The target is a universal stress protein from Eggerthellaceae, and the sequence used here may be a single domain of it.

Target sequence: MLYDNILVPYDGSESARAALAEALKFVRDDPTLTLRIVQIVDTEQLVINRLEAQGRTRETISSEEVHALFDSVVEEANKKLHEHIDSMLKGLMSRIIIEMLEETIPSEQIVAYADDHNCDIVVMGSRGLGALRGMLGSVSSYVLRHAEMPVLIVKQPSED

The site centres on the strand running from V151 to K155, with I121 on a strand nearby. Around it lie the N-terminal residues M1, L2 and Y3, a helix bearing A18, E22, K25, F26 and D29, the end of another helix at L144 to H146, and loops carrying A147, E148, P150, Q156 and P157. The binder is a 63-residue minibinder.

Starting design: HEEEEEEYELLLSLKNKPESEAIKIKKKFKKLNGKYKFELIKLDEDDDEPTWVLIGTPIKKKQ

The predicted pose of the binder on its target:
């Protein structure tokens, strides 16, 4: 087997879903392989988004309500993750690890996670249009520069 | 499940790998992803442990 411990950062984007689909080609029918799907969640931004949808601001709610909102947005993000990916994972014999990390700097956390868990490849989507112009998203660009293991980017093609 | 059309390119960075290993990886990717054309590009002049990029582009459908 080429890779035994695969990391897929997942943010719910179409490119992240495409990256997961590519990673799944490595894991089919291999019970010795570990696939790690890690969602990086900016919990503070999710709370802000929730409040704006309700016509509220952080200044108008108690600290206890803020804490409850943090828990709620994390739970909602986890539920959405499973709704999007569970059918893709059906029938796999490989070990699947699904984790959510609360971070405001996902690029650094992805590299740190890969190192801490001895991942041997990172498979991730690109956020940028025209990647050939050096327009990779800041997260994927950082991971490419700083990861010590191979990084597979799944990106939209450049227009000619 | 329905088969999805793949419109994405694949870009794999391989830091500090000897050529024989980079070629081995290219062959594995080609076997796993028959719908892609793969090119291996050497990014630097380090003869011992260069950095490579493996680029997969979709084989275009006719019509």
């Amino acid at each position: 087997m080429l890779y035994d411990n695969i990391l897929v950062p997942y943010d719910g984007s179409e490119s992240a879903r495409a990256a997961l689909a590519e990673a799944l080609k490595f894991v089919r029918d291999d019970p010795t392989l570990t696939l790690r799907i890690v969602q990086i969640v900016d919990t503070e931004q999710l709370v802000i988004n929730r409040l704006e949808a309700q016509g509220r601001t952080r200044e108008t709610i108690s600290s206890e309500e803020v804490h409850a909102l943090f828990d709620s947005v994390v739970e909602e993000a986890n539920k959405k993750l499973h709704e999007h990916i569970d059918s893709m994972l059906k029938g796999l014999m490989s070990r699947i690890i699904i984790e959510m990390l609360e971070e405001t700097i996902p690029s650094e956390q992805i590299v740190a996670y890969a190192d801490d868990h001895n991942c041997d490849i990172v498979v991730m989507g690109s956020r940028g249009l025209g990647a050939l112009r050096g327009m990779l998203g800041s997260v994927s660009s950082y991971v490419l520069r700083h990861a010590e293991m191979p990084v597979l980017i799944v990106k939209q093609p450049s227009e000619d | 499940h329905e088969e999805e059309e793949e419109e994405y390119e694949l870009l794999l960075s391989l830091k500090n790998k000897p050529e024989s290993e980079a070629i081995k990886i290219k062959k594995k990717f080609k076997k796993l992803n028959g719908k892609y054309k793969f090119e291996l590009i050497k990014l630097d002049e380090d003869d011992d442990e260069p950095t490579w990029v493996l680029i997969g582009t979709p084989i275009k459908k006719k019509q």

At the outset, the binder's first strand pairs with the target's strand through backbone hydrogen bonds, and its first helix rests against the target's L2, Y3 and F26. Each trial makes one or more swaps in the incumbent, the best design so far, and is compared with it. All structures and outcomes here are computed predictions, not measurements.

## Trial 1: Y8E, L11I and K15L

In the binder, loop residue Y8 packs on the target's A18, V154, K155 and Q156. On the binder's strand, L11 pairs with and packs on the target's I153, while K15 hydrogen bonds to the backbone of L144, R145 and A147.

Computed binding goes down sharply, and the starting design stays. The variant has no reliable pose. Leucine cannot donate the hydrogen bonds that lysine offers to a helix end, and glutamate replaces a ring with a charge. Either could be costly, but the swaps cannot be separated.

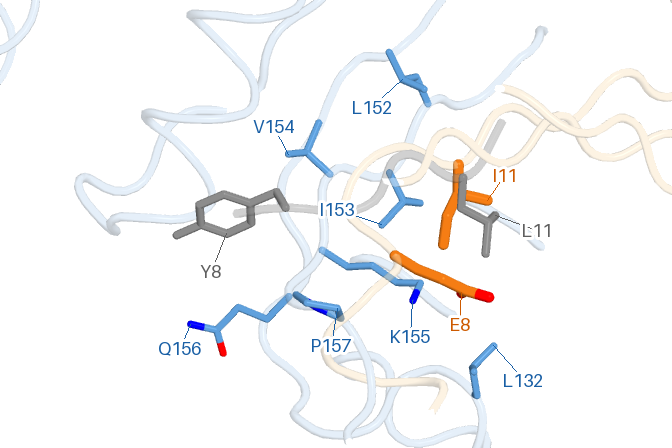
Y8E and L11I laid onto the earlier design's pose near the target's I153 to Q156, with old side chains in gray, new ones in orange and target residues in blue. Each close-up shows one of several predicted models, with close polar atoms joined by dashes; some don't hold up in repeat predictions, and the text doesn't count them.

## Trial 2: Y8E and N33Q

The binder again trades the Y8 ring, which lies on the target's A18 and V154, for glutamate. Its loop residue N33, hydrogen bonded to the target's K25, grows by one methylene.

This variant scores far below the incumbent and is dropped. It cannot be placed on the target with confidence. Suspicion falls on Y8E, shared with the previous trial, since the target's acidic E14 and E22 could repel it, although the swap is not tested alone.

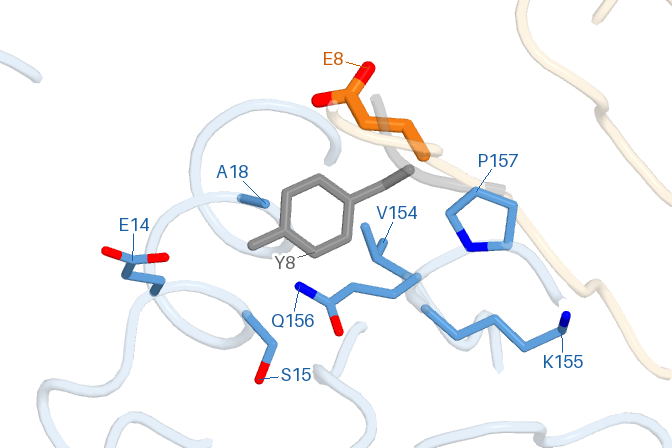
Y8E laid onto the earlier design's pose, with the target's E14, A18, V154, K155 and Q156.

## Trial 3: K28Y

K28, on the binder's first helix, packs only on the target's L2.

With tyrosine there, computed binding goes up, and K28Y enters the incumbent. The ring keeps L2 and also reaches the target's Y3 and F26, while the binder's F29 gives up its contact with L2. A broad aromatic face probably covers this hydrophobic patch better than a slender, charged lysine.

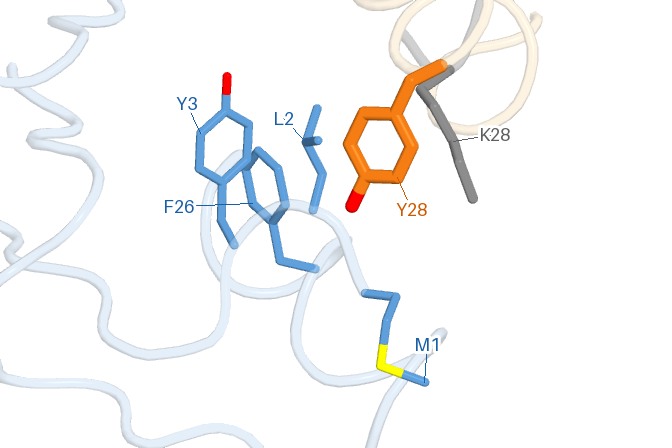
K28Y beside the target's M1, L2, Y3 and F26.

## Trial 4: E9A, I25L and F29R

The binder's strand residue E9 forms both a backbone hydrogen bond and a salt bridge with the target's K155. On the binder's helix, I25 grazes the target's L2 and Y3, and F29 packs on Y3 and F26.

The result falls far below the incumbent, which stands. No dependable pose emerges. F29R is a plausible cause, as it puts a charge against an aromatic patch, though the other swaps may contribute.

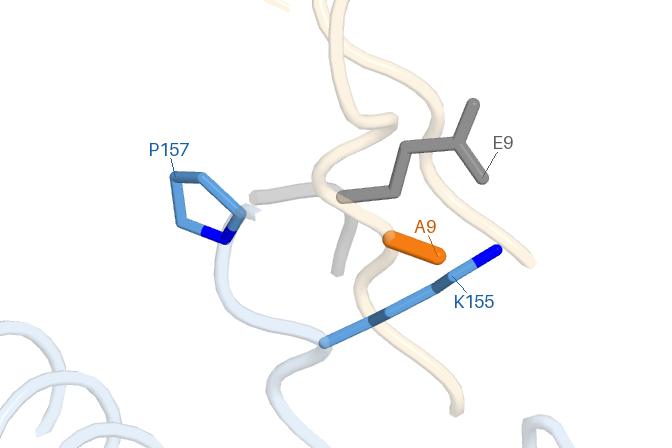
E9A with the target's K155 and P157.

## Trial 5: L11N, I25V and E49Y

The binder's L11 meets the target's I153 through both backbone and side chain. Its I25 only brushes the target's L2 and Y3, and its loop residue E49 has no lasting contact.

Together the swaps score above the incumbent, and all are kept. The binder's N11 retains the backbone bond to I153 but not the packing, V25 settles on the target's L2, and Y49 stays clear of the interface. The salt bridge from the binder's E9 to K155 disappears. The contacts do not readily explain the gain, but they suggest that backbone pairing matters more here than the side chains at positions 9 and 11.

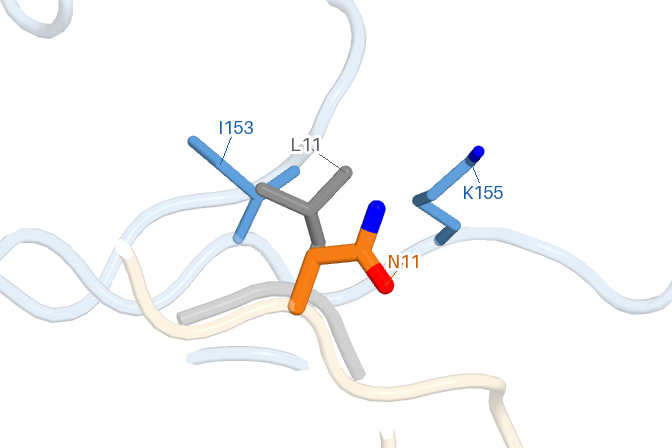
L11N with the target's I153 and K155.

## Trial 6: E7W, K15T and F29V

E7, in a binder loop, skims the target's P157. The binder's K15 bonds to the backbone of the target's L144, R145 and A147, and its F29 packs on Y3, F26 and L152.

Computed binding drops steeply, so the swaps are discarded. The prediction finds no convincing pose. Threonine is probably too short to reach the helix end, and valine too small to replace the ring, but their shares of the loss, and that of E7W, are unknown.

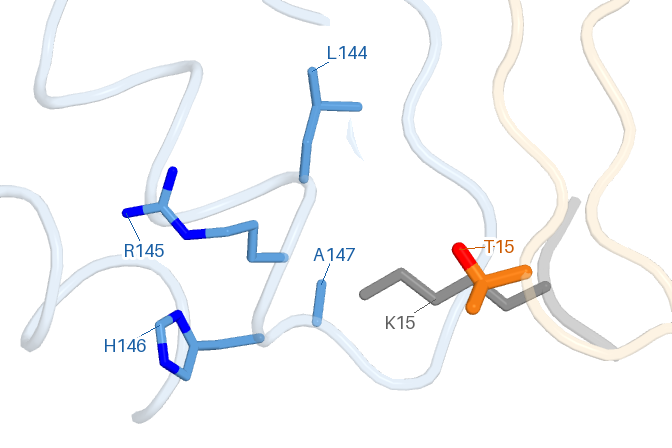
K15T with the target's L144, R145, H146 and A147.

## Trial 7: L14M and N33F

The binder's strand residue L14 packs on the target's P150, and its N33 now makes only glancing contact with E22 and K25.

The pair lifts computed binding and becomes part of the incumbent. M14 keeps the contact with P150, while F33 packs on the target's K25 and F26. A phenyl ring can lie against both a lysine's aliphatic stem and another ring, so N33F is the likelier contributor, though it is not isolated.

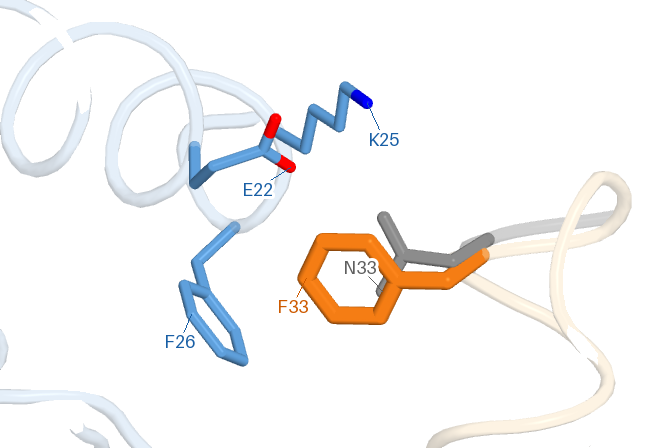
N33F beside the target's E22, K25 and F26.

## Trial 8: G34P

The binder's G34 sits in the loop after its first helix and makes no steady contact with the target.

The variant scores level with the incumbent and is not adopted. Proline finds no contact either, and the binder's L32 loses its packing on the target's K25. The loop apparently tolerates stiffening without profiting from it.

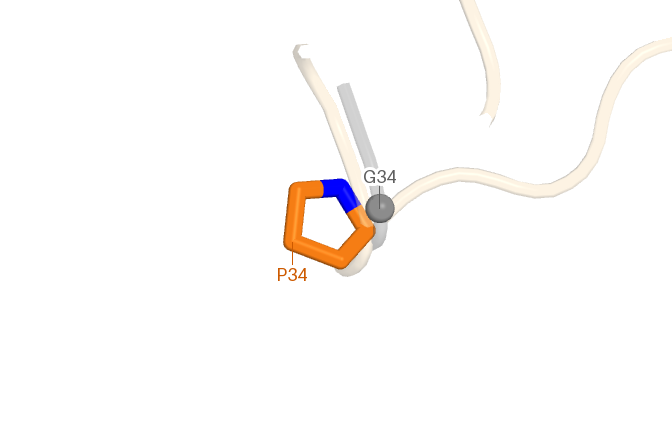
G34P, with no target residue close enough to be drawn.

## Trial 9: E6R and L12F

The binder's loop residue E6 has no persistent partner, while its strand residue L12 packs on the target's P150 and L152.

Computed binding goes down, leaving the incumbent in place. R6 just reaches the target's P157, and F12 adds Y3, I121 and V151 to the contacts leucine made. Meanwhile the binder's V25 comes away from the target's L2. The larger ring may wedge the helix off its patch, although E6R could also be responsible. Touching more of the target does not guarantee a better fit.

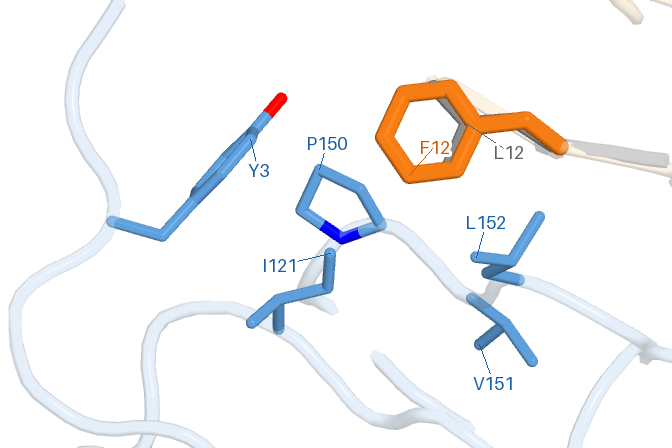
L12F among the target's Y3, I121, P150, V151 and L152.

## Trial 10: E7K, K30E and G34P

The binder's E7 lightly touches the target's P157. Neither its helix residue K30 nor its loop residue G34 holds a steady contact.

Computed binding is essentially unchanged, and the swaps are left behind. K7 grazes P157 as glutamate did, E30 and P34 stay off the target, and the binder's E9 gains packing on P157. The charge reversals probably matter little because they lie at or beyond the rim of the interface.

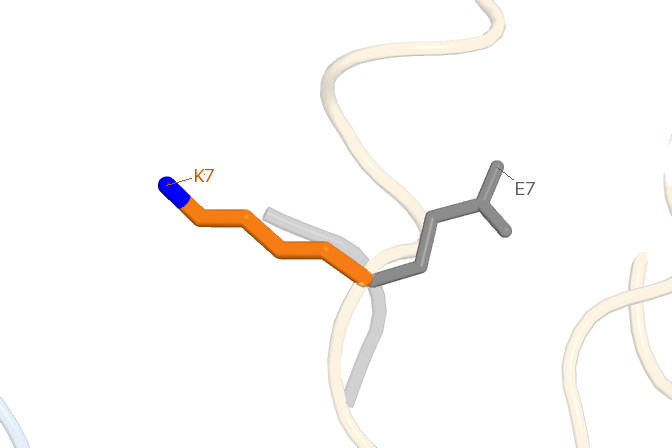
E7K, with no target residue near enough to be shown.

## Trial 11: E7L, L10D and L12Y

Besides the binder's E7, at the fringe near the target's P157, this trial changes two leucines on the binder's strand. L10 packs on the target's E22 and V154, and L12 on P150 and L152.

The variant scores well below the incumbent, a large loss, and is rejected. Its pose is too uncertain to read. Aspartate is a poor strand former and would bring a negative charge up to E22, while tyrosine may crowd position 12 as phenylalanine seemed to. Both explanations remain inferences.

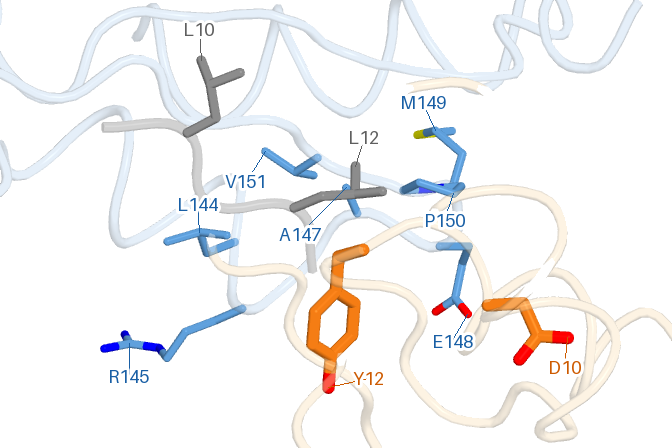
L12Y and L10D laid onto the earlier design's pose, with target residues including L144, M149, P150 and V151.

## Trial 12: D48E

D48 lies in a binder loop with no regular contact with the target.

The outcome is a near tie, and the incumbent keeps its aspartate. E48 also stays off the target, as might be expected of a conservative swap away from the interface.

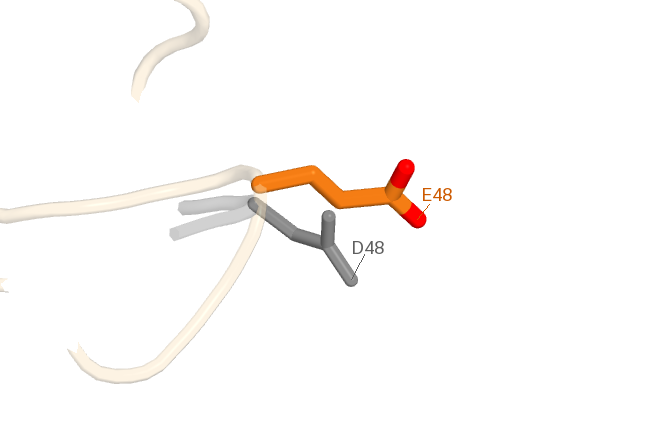
D48E, with no target residue within drawing range.

## Trial 13: Y8V

The binder's Y8, still packed on the target's A18, V154, K155 and Q156, is swapped alone.

Computed binding holds steady, so tyrosine remains. V8 keeps V154 and Q156, loses A18 and K155, and picks up the target's E22. The ring thus appears dispensable, which suggests that any harm from Y8E comes from the added charge more than from lost bulk.

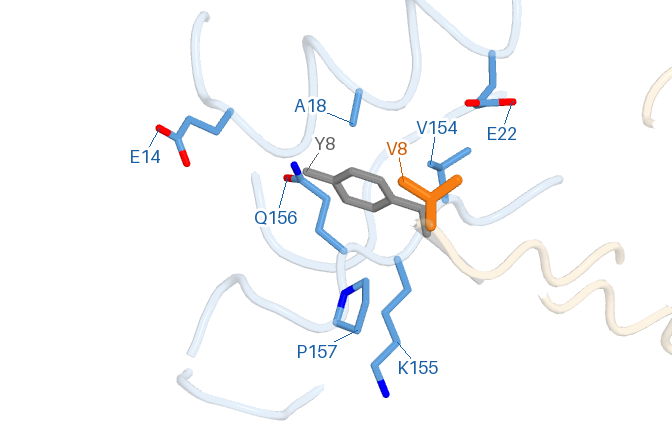
Y8V near the target's A18, E22, V154 and Q156.

## Trial 14: E2S, Y8F and V25P

The binder's E2 is in a loop without steady contacts, its Y8 lies on the target's A18 and V154 to Q156, and its helix residue V25 packs on L2.

A large fall in computed binding rules out this combination. No trustworthy pose is found. Since position 8 accepts even valine, losing a hydroxyl seems an unlikely cause. V25P is more suspect, because proline lacks the backbone NH that a helix needs.

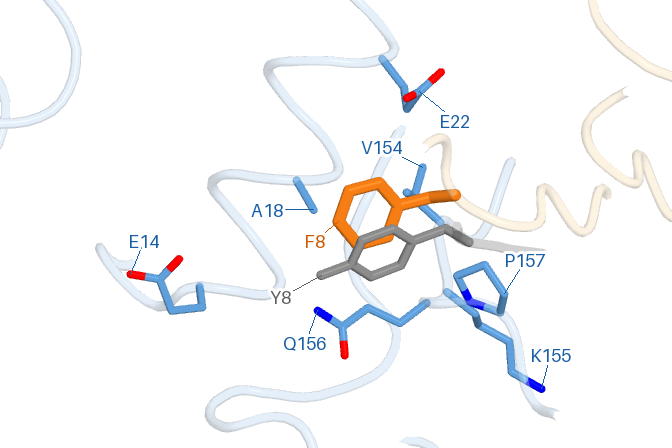
Y8F near the target's A18, E22, V154 and K155.

## Trial 15: Y8N and F29Y

The binder's Y8 covers the target's A18, V154, K155 and Q156, and its F29 packs on Y3, F26 and L152.

This design scores above the incumbent and replaces it. N8 hydrogen bonds to the target's E22 and still packs on V154. The binder's Y29 keeps the old packing, adds the target's L2 and hydrogen bonds to Y3.

Elsewhere, the binder's Y28 gains a hydrogen bond to the target's D29 and its E6 packs on P157. Less favorably, its E7 comes near the like-charged E22 and its L12 leaves P150. Both swaps plausibly help by adding a neutral hydrogen-bonding group beside a suitable partner, but the credit cannot be divided.

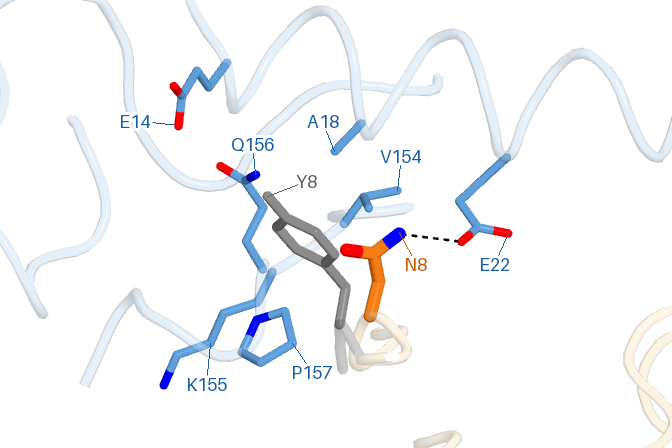
Y8N near the target's A18, E22 and V154.

## Trial 16: N8Y, L12V and Y29P

The binder's N8 bonds to the target's E22 and packs on V154, and its L12 packs on L152. Its Y29 lies against the target's L2, Y3, F26 and L152, with a hydrogen bond to Y3.

Computed binding goes down heavily, and the incumbent is retained. The variant yields no credible pose. Tyrosine at position 8 served in earlier incumbents, so Y29P is the stronger suspect, removing a central ring and probably distorting the helix. The shorter valine at position 12 may add to the loss.

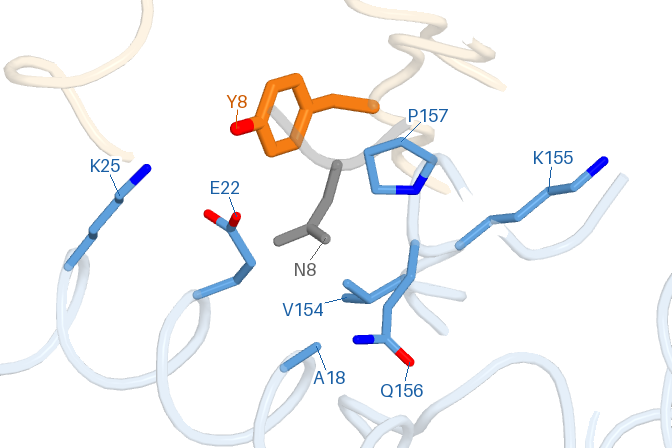
N8Y laid onto the earlier design's pose, with the target's A18, E22, K25 and V154.

## The resulting design

The best design overall comes from trial 15 and carries Y8N, L11N, L14M, I25V, K28Y, F29Y, N33F and E49Y. It scores far above the starting design, and its interface is predicted with confidence.

Final design: HEEEEEENELNLSMKNKPESEAIKVKKYYKKLFGKYKFELIKLDEDDDYPTWVLIGTPIKKKQ

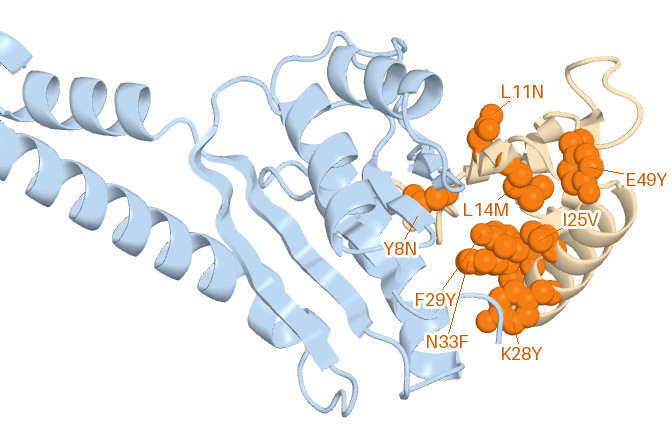
The whole final complex, with the target in pale blue, the binder in pale orange and the side chains that differ from the start as orange spheres.

The predictions favor a binder strand whose positions 9, 11 and 13 pair with the backbone of the target's K155, I153 and V151. Along it, they favor leucine at 10 against V154, leucine at 12 against L152, an aliphatic residue at 14 on P150, and lysine at 15 bonding to the backbone of L144, R145 and A147. Binder position 8 accepts several neutral side chains, with asparagine able to bond to the target's E22.

The other half of the interface is the target's patch of L2, Y3 and F26. Here the predictions favor aromatic residues at binder positions 28, 29 and 33, supported by V25 and L32, with the clearest evidence for tyrosine at 28. They disfavor acidic residues at 8 and 10, rings at 12, replacing K15, charged or small residues at 29, and proline in the helix, although each of these is seen only alongside other swaps.